# Substitutions in a minibinder against Arabidopsis PAM16 like 2

The target was mitochondrial import inner membrane translocase subunit PAM16 like 2 from Arabidopsis thaliana, possibly a single domain of the protein.

Target sequence: ALANASKSGVAQEAMQNGVRQAGKAITEQEARQILGVTEKTSWEEILQKYDKLFENNAKAGSFYLQSKVHRAKECLEVVYRSQGNGTPS

Starting minibinder, 85 residues with three helices: QPRRPMTREEFFAFRKRMLAETARLAKKYGVSEDEAEGIYDSVLKYVNEKFGGAEDYEDPDELNEARFKEYIEIQEEAVRLLAAR

A model of the two together, with the target as the first chain:
């Protein structure tokens, strides 16, 4: 009963979040907040922070947080590539 | 509270399956992939919390399959609700 009510509530909340996210990508500012980096942080340091956060969340068993960390890295990769600031490689 | 770590390989395999299913459901019900992505985030959070401390699973493949089945059940319901609004 509680599991079913919890699932129904989760589905409704997830649907509403989907409506709120429509047409929006994760922002550069959000990505920086997740990774704990700034505009001054080099791409090399961003990758080091990403790898540590990904590894730490794996140890804590939080694939949800691993997913958010990975999305943040993907966002900044696009930003740094498009701006030509320290090309990843 | 203690959690079995998901290896990097397991994480990416699981993520790939979930994103493919997200795209399939978006197409099936005629909803945008951006809306489906928002649904994915919320369902992933729930599944992670539900299976936190799930120490009874000795086989990582069994644990990941249980996570996937729970994800699909909830995500399809959410997509259906979105399409019906």
């Amino acid at each position: 009963a509680l599991a079913n009510a919890s699932k129904s509530g989760v589905a409704q909340e997830a649907m509403q979040n989907g409506v709120r996210q429509a047409g929006k990508a994760i922002t550069e500012q959000e990505a920086r907040q997740i990774l704990g980096v700034t505009e001054k942080t080099s791409w090399e340091e961003i990758l080091q922070k990403y790898d540590k956060l990904f590894e730490n969340n794996a140890k804590a068993g939080s694939f949800y947080l691993q997913s958010k960390v990975h999305r943040a890295k993907e966002c900044l990769e696009v930003v740094y590539r498009s701006q030509g600031n320290g090309t990843p490689s | 509270q203690p959690r079995r770590p998901m290896t990097r390989e397991e994480f990416f395999a699981f993520r790939k399956r979930m994103l493919a299913e997200t795209a399939r459901l978006a197409k099936k019900y005629g909803v945008s992939e951006d809306e489906a992505e928002g649904i994915y985030d919320s369902v992933l959070k729930y599944v992670n919390e539900k299976f936190g401390g799930a120490e009874d699973y000795e086989d990582p493949d069994e644990l990941n399959e249980a996570r996937f089945k729970e994800y699909i059940e909830i995500q399809e319901e959410a997509v259906r609700l979105l399409a019906a609004r």

The site was mostly helical. An N-terminal stretch of the target offered a largely nonpolar face of V10, A11, A14, M15 and V19, with K7 at one end. A second patch combined target aromatics F54, F63, Y64 and H70 with charged D51, R71 and E74. Binder helix 3 met the first patch, helix 1 met the second, and helix 2 spanned both.

All structures and binding effects were computed from models, and none was measured.

## 1. R67M

R67M, in binder helix 3, improved predicted binding, and this design became the parent. The arginine had rested against target F63, whereas the methionine made no consistent target contact. Binder F11 and M18 now packed against F63, binder V47 and N48 stopped doing so, and binder D41 gained a hydrogen bond to target Y64. The benefit may have been indirect, with removal of a bulky, charged side chain letting helix 1 settle around F63.

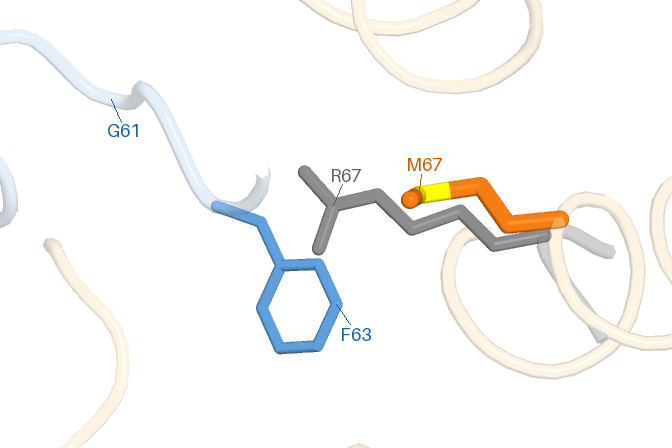
R67M near target G61 and F63, with the old side chain in gray, the new one in orange and target residues in blue. Only one of the repeated predictions is pictured each time, with dashes for its possible hydrogen bonds; the text counts only contacts that most of the models share.

## 2. F11M

Predicted affinity fell with F11M in binder helix 1, so the parent was kept. The phenylalanine had sat among target F54, F63, Q66 and S67. The methionine design could not be placed reliably, leaving its contacts unknown. A flexible chain was plausibly a poor replacement for a flat ring between aromatic neighbours.

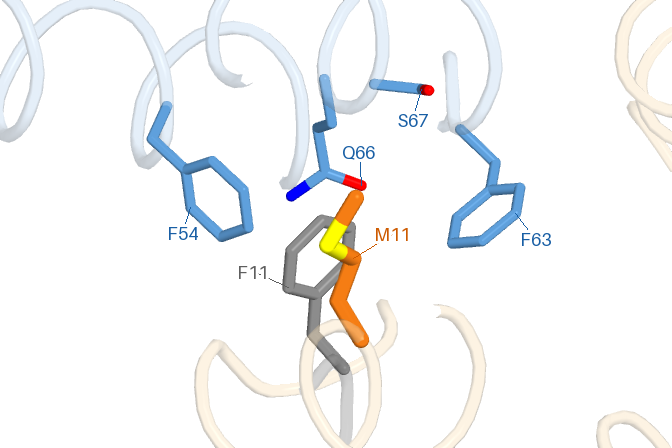
F11M shown with target F54, F63, Q66 and S67.

## 3. F11Y

F11Y made the modelled interaction weaker and was dropped. Tyrosine retained the packing against target F54, F63 and Q66 but lost S67. Despite gains elsewhere, binder F12 also lost target H70, and binder R15 lost its salt bridge to target E74. The added hydroxyl may have fitted poorly and shifted helix 1.

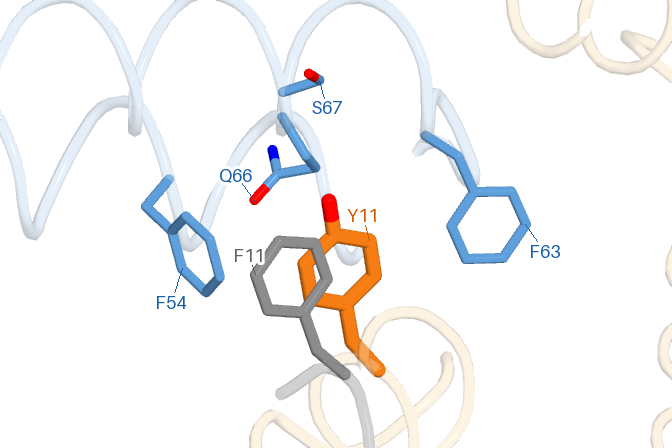
F11Y among target F54, F63, Q66 and S67.

## 4. R8F/F11N

The predicted effect of R8F/F11N, both in binder helix 1, was strongly negative, and the parent stayed. Binder R8 had formed a salt bridge with target D51 and leaned on target F54, which binder F11 also contacted. No dependable placement emerged for the new residues. Removing both a charge pair and a well-packed ring was a likely cause, although the share due to R8F could not be separated.

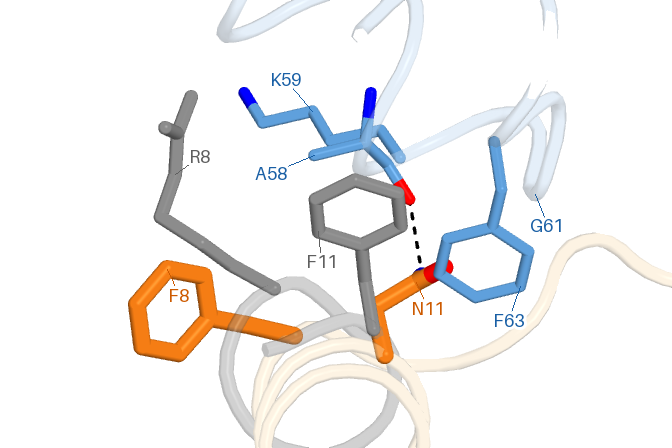
R8F/F11N with target A58, K59, G61 and F63, the old binder overlaid on the new pose.

## 5. L82V

L82V, near the end of binder helix 3, left predicted binding essentially unchanged and was not carried forward. Leucine had covered target M15, G18 and V19, and valine still reached M15 and V19. Binder E77 meanwhile gained a hydrogen bond to target S8. A smaller nonpolar side chain appeared sufficient here.

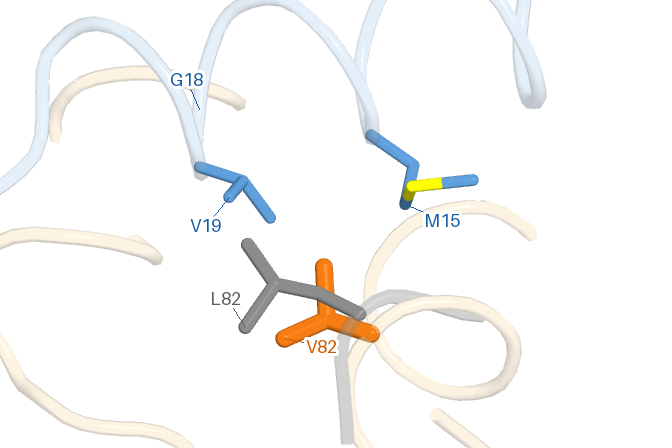
L82V beside target M15, G18 and V19.

## 6. D34E/K45A

With D34E/K45A in binder helix 2, predicted binding was reduced, and neither substitution was kept. Aspartate had only grazed the target around A22 and G23, while the longer glutamate packed against both and hydrogen-bonded to the G23 backbone. Alanine, however, gave up most of lysine's contact with target Y64, and binder R8 lost target D51 and F54. These losses may have outweighed the gain, but neither substitution was tested alone.

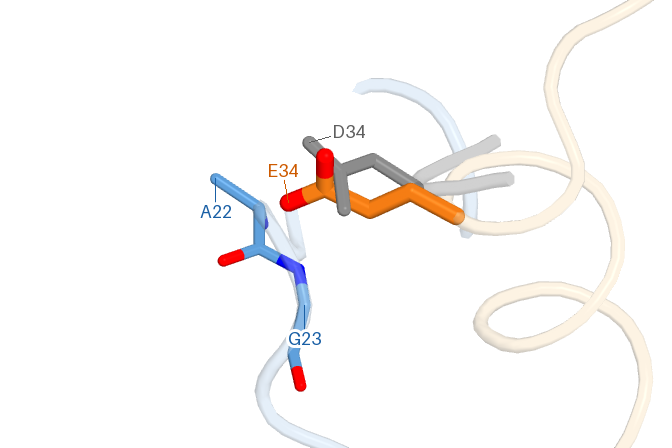
D34E near target A22 and G23, with the old binder superimposed on the new pose.

## 7. E77D

Predicted affinity fell slightly with E77D in binder helix 3, and the parent was retained. Glutamate had lain against target A11, while aspartate only brushed target N4 and A11. Hydrogen bonds from the binder G38 backbone to target N17 and from binder Y40 to target S67 also disappeared. Glutamate's extra methylene probably supplied useful reach.

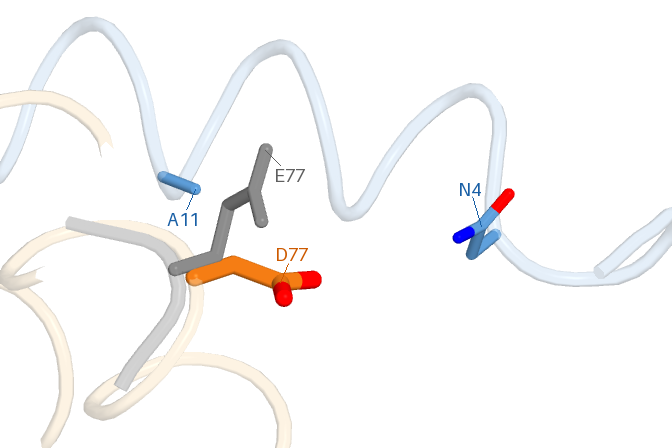
E77D shown with target N4 and A11.

## 8. G52L/D61I

G52L/D61I made the modelled interaction stronger, and both substitutions passed into the new parent. In binder helix 2, G52 had lacked any stable target contact, and leucine only skimmed the target loop region at A60, G61 and S62. Binder position 61, in helix 3, made no lasting target contact before or after. Elsewhere, binder I39 gained packing against target M15, and binder D41 lost a salt bridge to target K68.

These contacts did not clearly explain the gain. An effect on the binder's own fold was possible, and neither substitution could be credited alone.

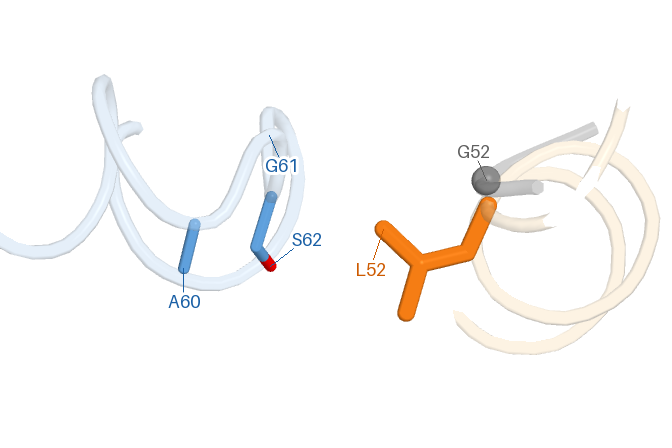
G52L next to target A60, G61 and S62.

## 9. F12N

The predicted effect of F12N in binder helix 1 was about neutral, so the parent stood. Phenylalanine had packed against target H70, which asparagine scarcely reached. New hydrogen bonds, including binder R8 to target Y50 and binder R15 to target S67, may have compensated. This ring seemed more dispensable than its neighbour F11.

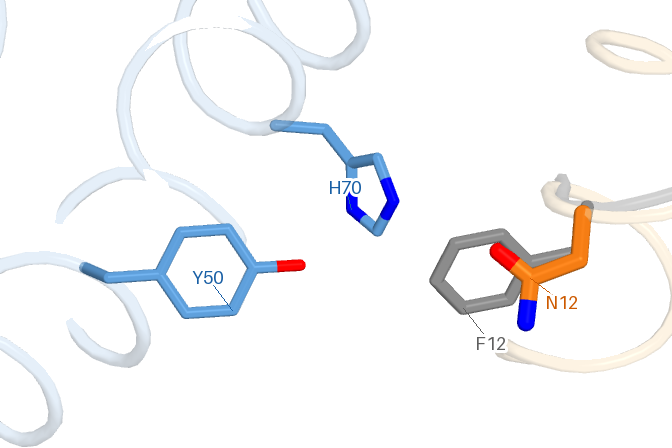
F12N near target Y50 and H70.

## 10. S42Y

Predicted affinity rose slightly with S42Y in binder helix 2, and this design became the parent. Serine had touched target A14 and hydrogen-bonded to target N17. Tyrosine gave up that bond but spread across target V10, E13, A14 and N17, while binder A78 also reached A14. Broader coverage of the target helix probably just outweighed the lost polar contact.

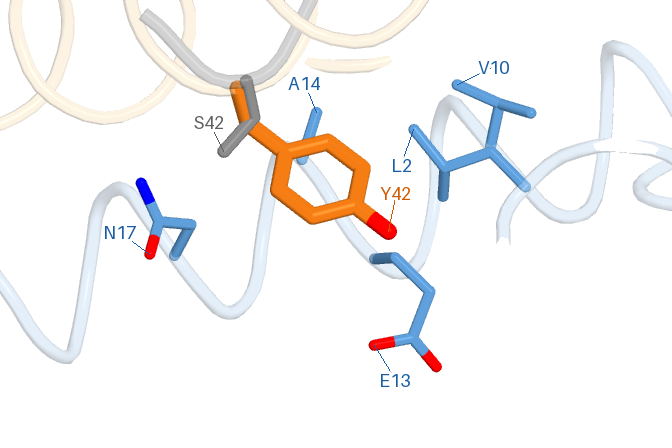
S42Y alongside target L2, V10, E13, A14 and N17.

## 11. K45D

K45D in binder helix 2 reduced predicted binding and was set aside. Both side chains contacted target Y64, but binder Y42 lost target V10 and binder L81 lost target Q12, alongside gains elsewhere. Lysine's long, positively charged chain may have suited the aromatic ring better than a short carboxylate. That reading also fitted the earlier design containing K45A.

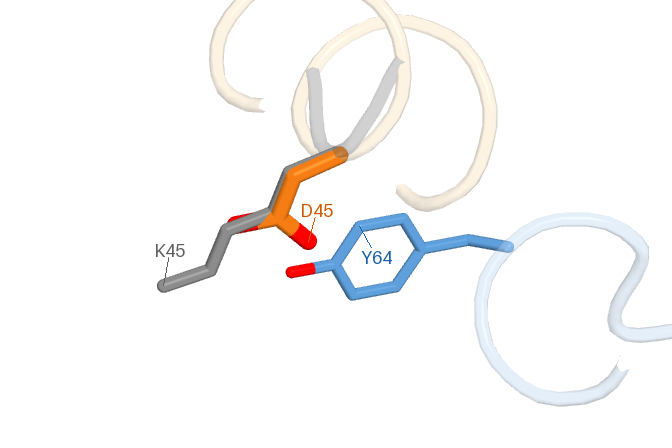
K45D beside target Y64.

## 12. M18F

The modelled interaction was about as strong after M18F in binder helix 1, and the parent remained. Methionine and phenylalanine both lay against target F63. Binder D34 gained a salt bridge to target K24, while binder R15 lost its contact with F63. Either nonpolar side chain seemed adequate, with no evident advantage from a ring.

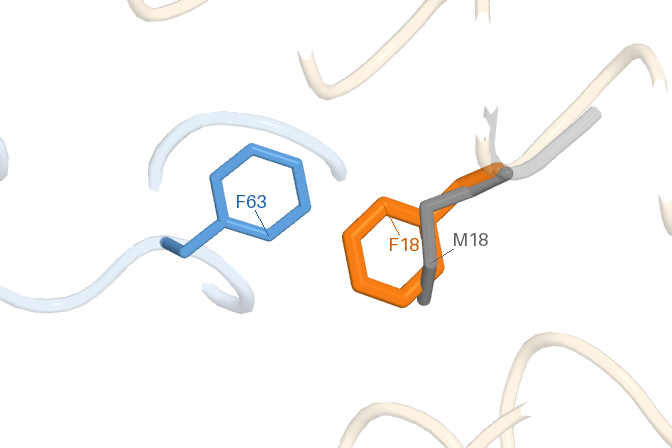
M18F next to target F63.

## 13. P5L

P5L, in the binder's N-terminal loop, had a negative predicted effect and was discarded. Leucine contacted target A58 and K59 just as proline had, so the local contacts offered no explanation. Binder M6 and R15 both lost target F63, suggesting that proline's rigidity may have helped position the loop and helix 1.

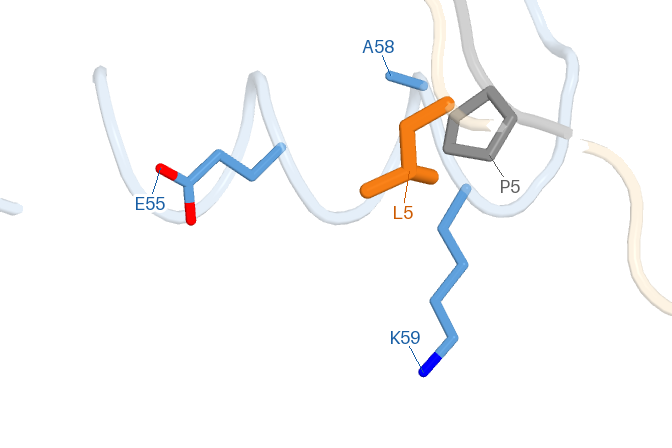
P5L with target E55, A58 and K59.

## 14. N48L

Predicted affinity fell sharply with N48L in binder helix 2, and the parent was kept. Asparagine had hydrogen-bonded to target S62 and the backbone of target F63 while resting against Y64. Leucine packed against F63 and Y64, but its side chain could form neither bond. Covering polar target groups without supplying a partner was the likely cost.

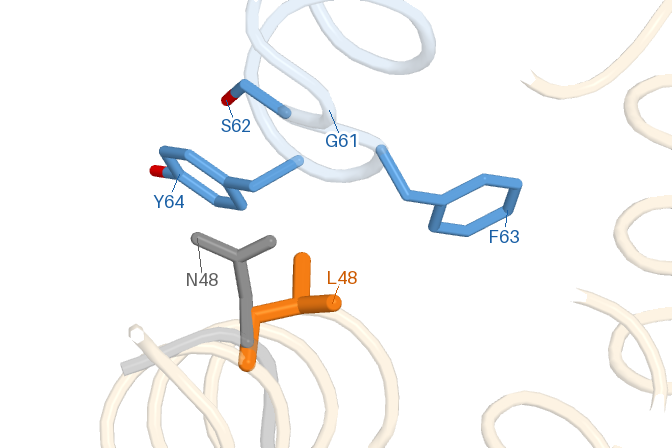
N48L among target G61, S62, F63 and Y64.

## Final design

The best design was design 10, carrying S42Y/G52L/D61I/R67M. Its predicted binding was greatly improved over the start, and its interface was modelled with moderate confidence.

Final sequence: QPRRPMTREEFFAFRKRMLAETARLAKKYGVSEDEAEGIYDYVLKYVNEKFLGAEDYEDPIELNEAMFKEYIEIQEEAVRLLAAR

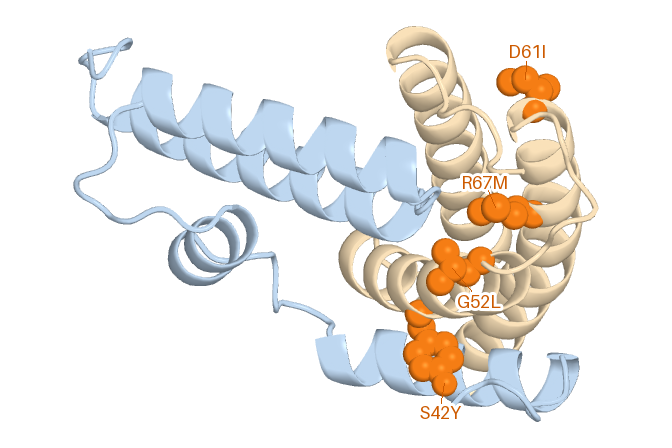
The final complex, with the target in pale blue, the binder in pale orange and side chains differing from the start as orange spheres.

## What this target wants from a binder

The predictions favored two anchors around target F63: phenylalanine at binder position 11, packed among the target's aromatics, and asparagine at binder position 48, hydrogen-bonded to target S62 and the F63 backbone. They also preferred binder K45 against target Y64 and a rigid P5 in the binder's loop.

Along the target's N-terminal helix, they mildly favored reach, with tyrosine over serine at binder position 42 and glutamate over aspartate at 77. Binder positions 12, 18 and 82 tolerated the replacements tried. Away from the main contacts, binder M67 and the L52/I61 pair were favored, perhaps indirectly. The final model also paired binder R8, R15, E37 and E70/E73 with opposite target charges, though none was probed alone.

The predictions argued against replacing binder F11, even with tyrosine, shortening K45 to an acid, or loosening P5, and strongly against trading the hydrogen bonds of N48 for nonpolar packing.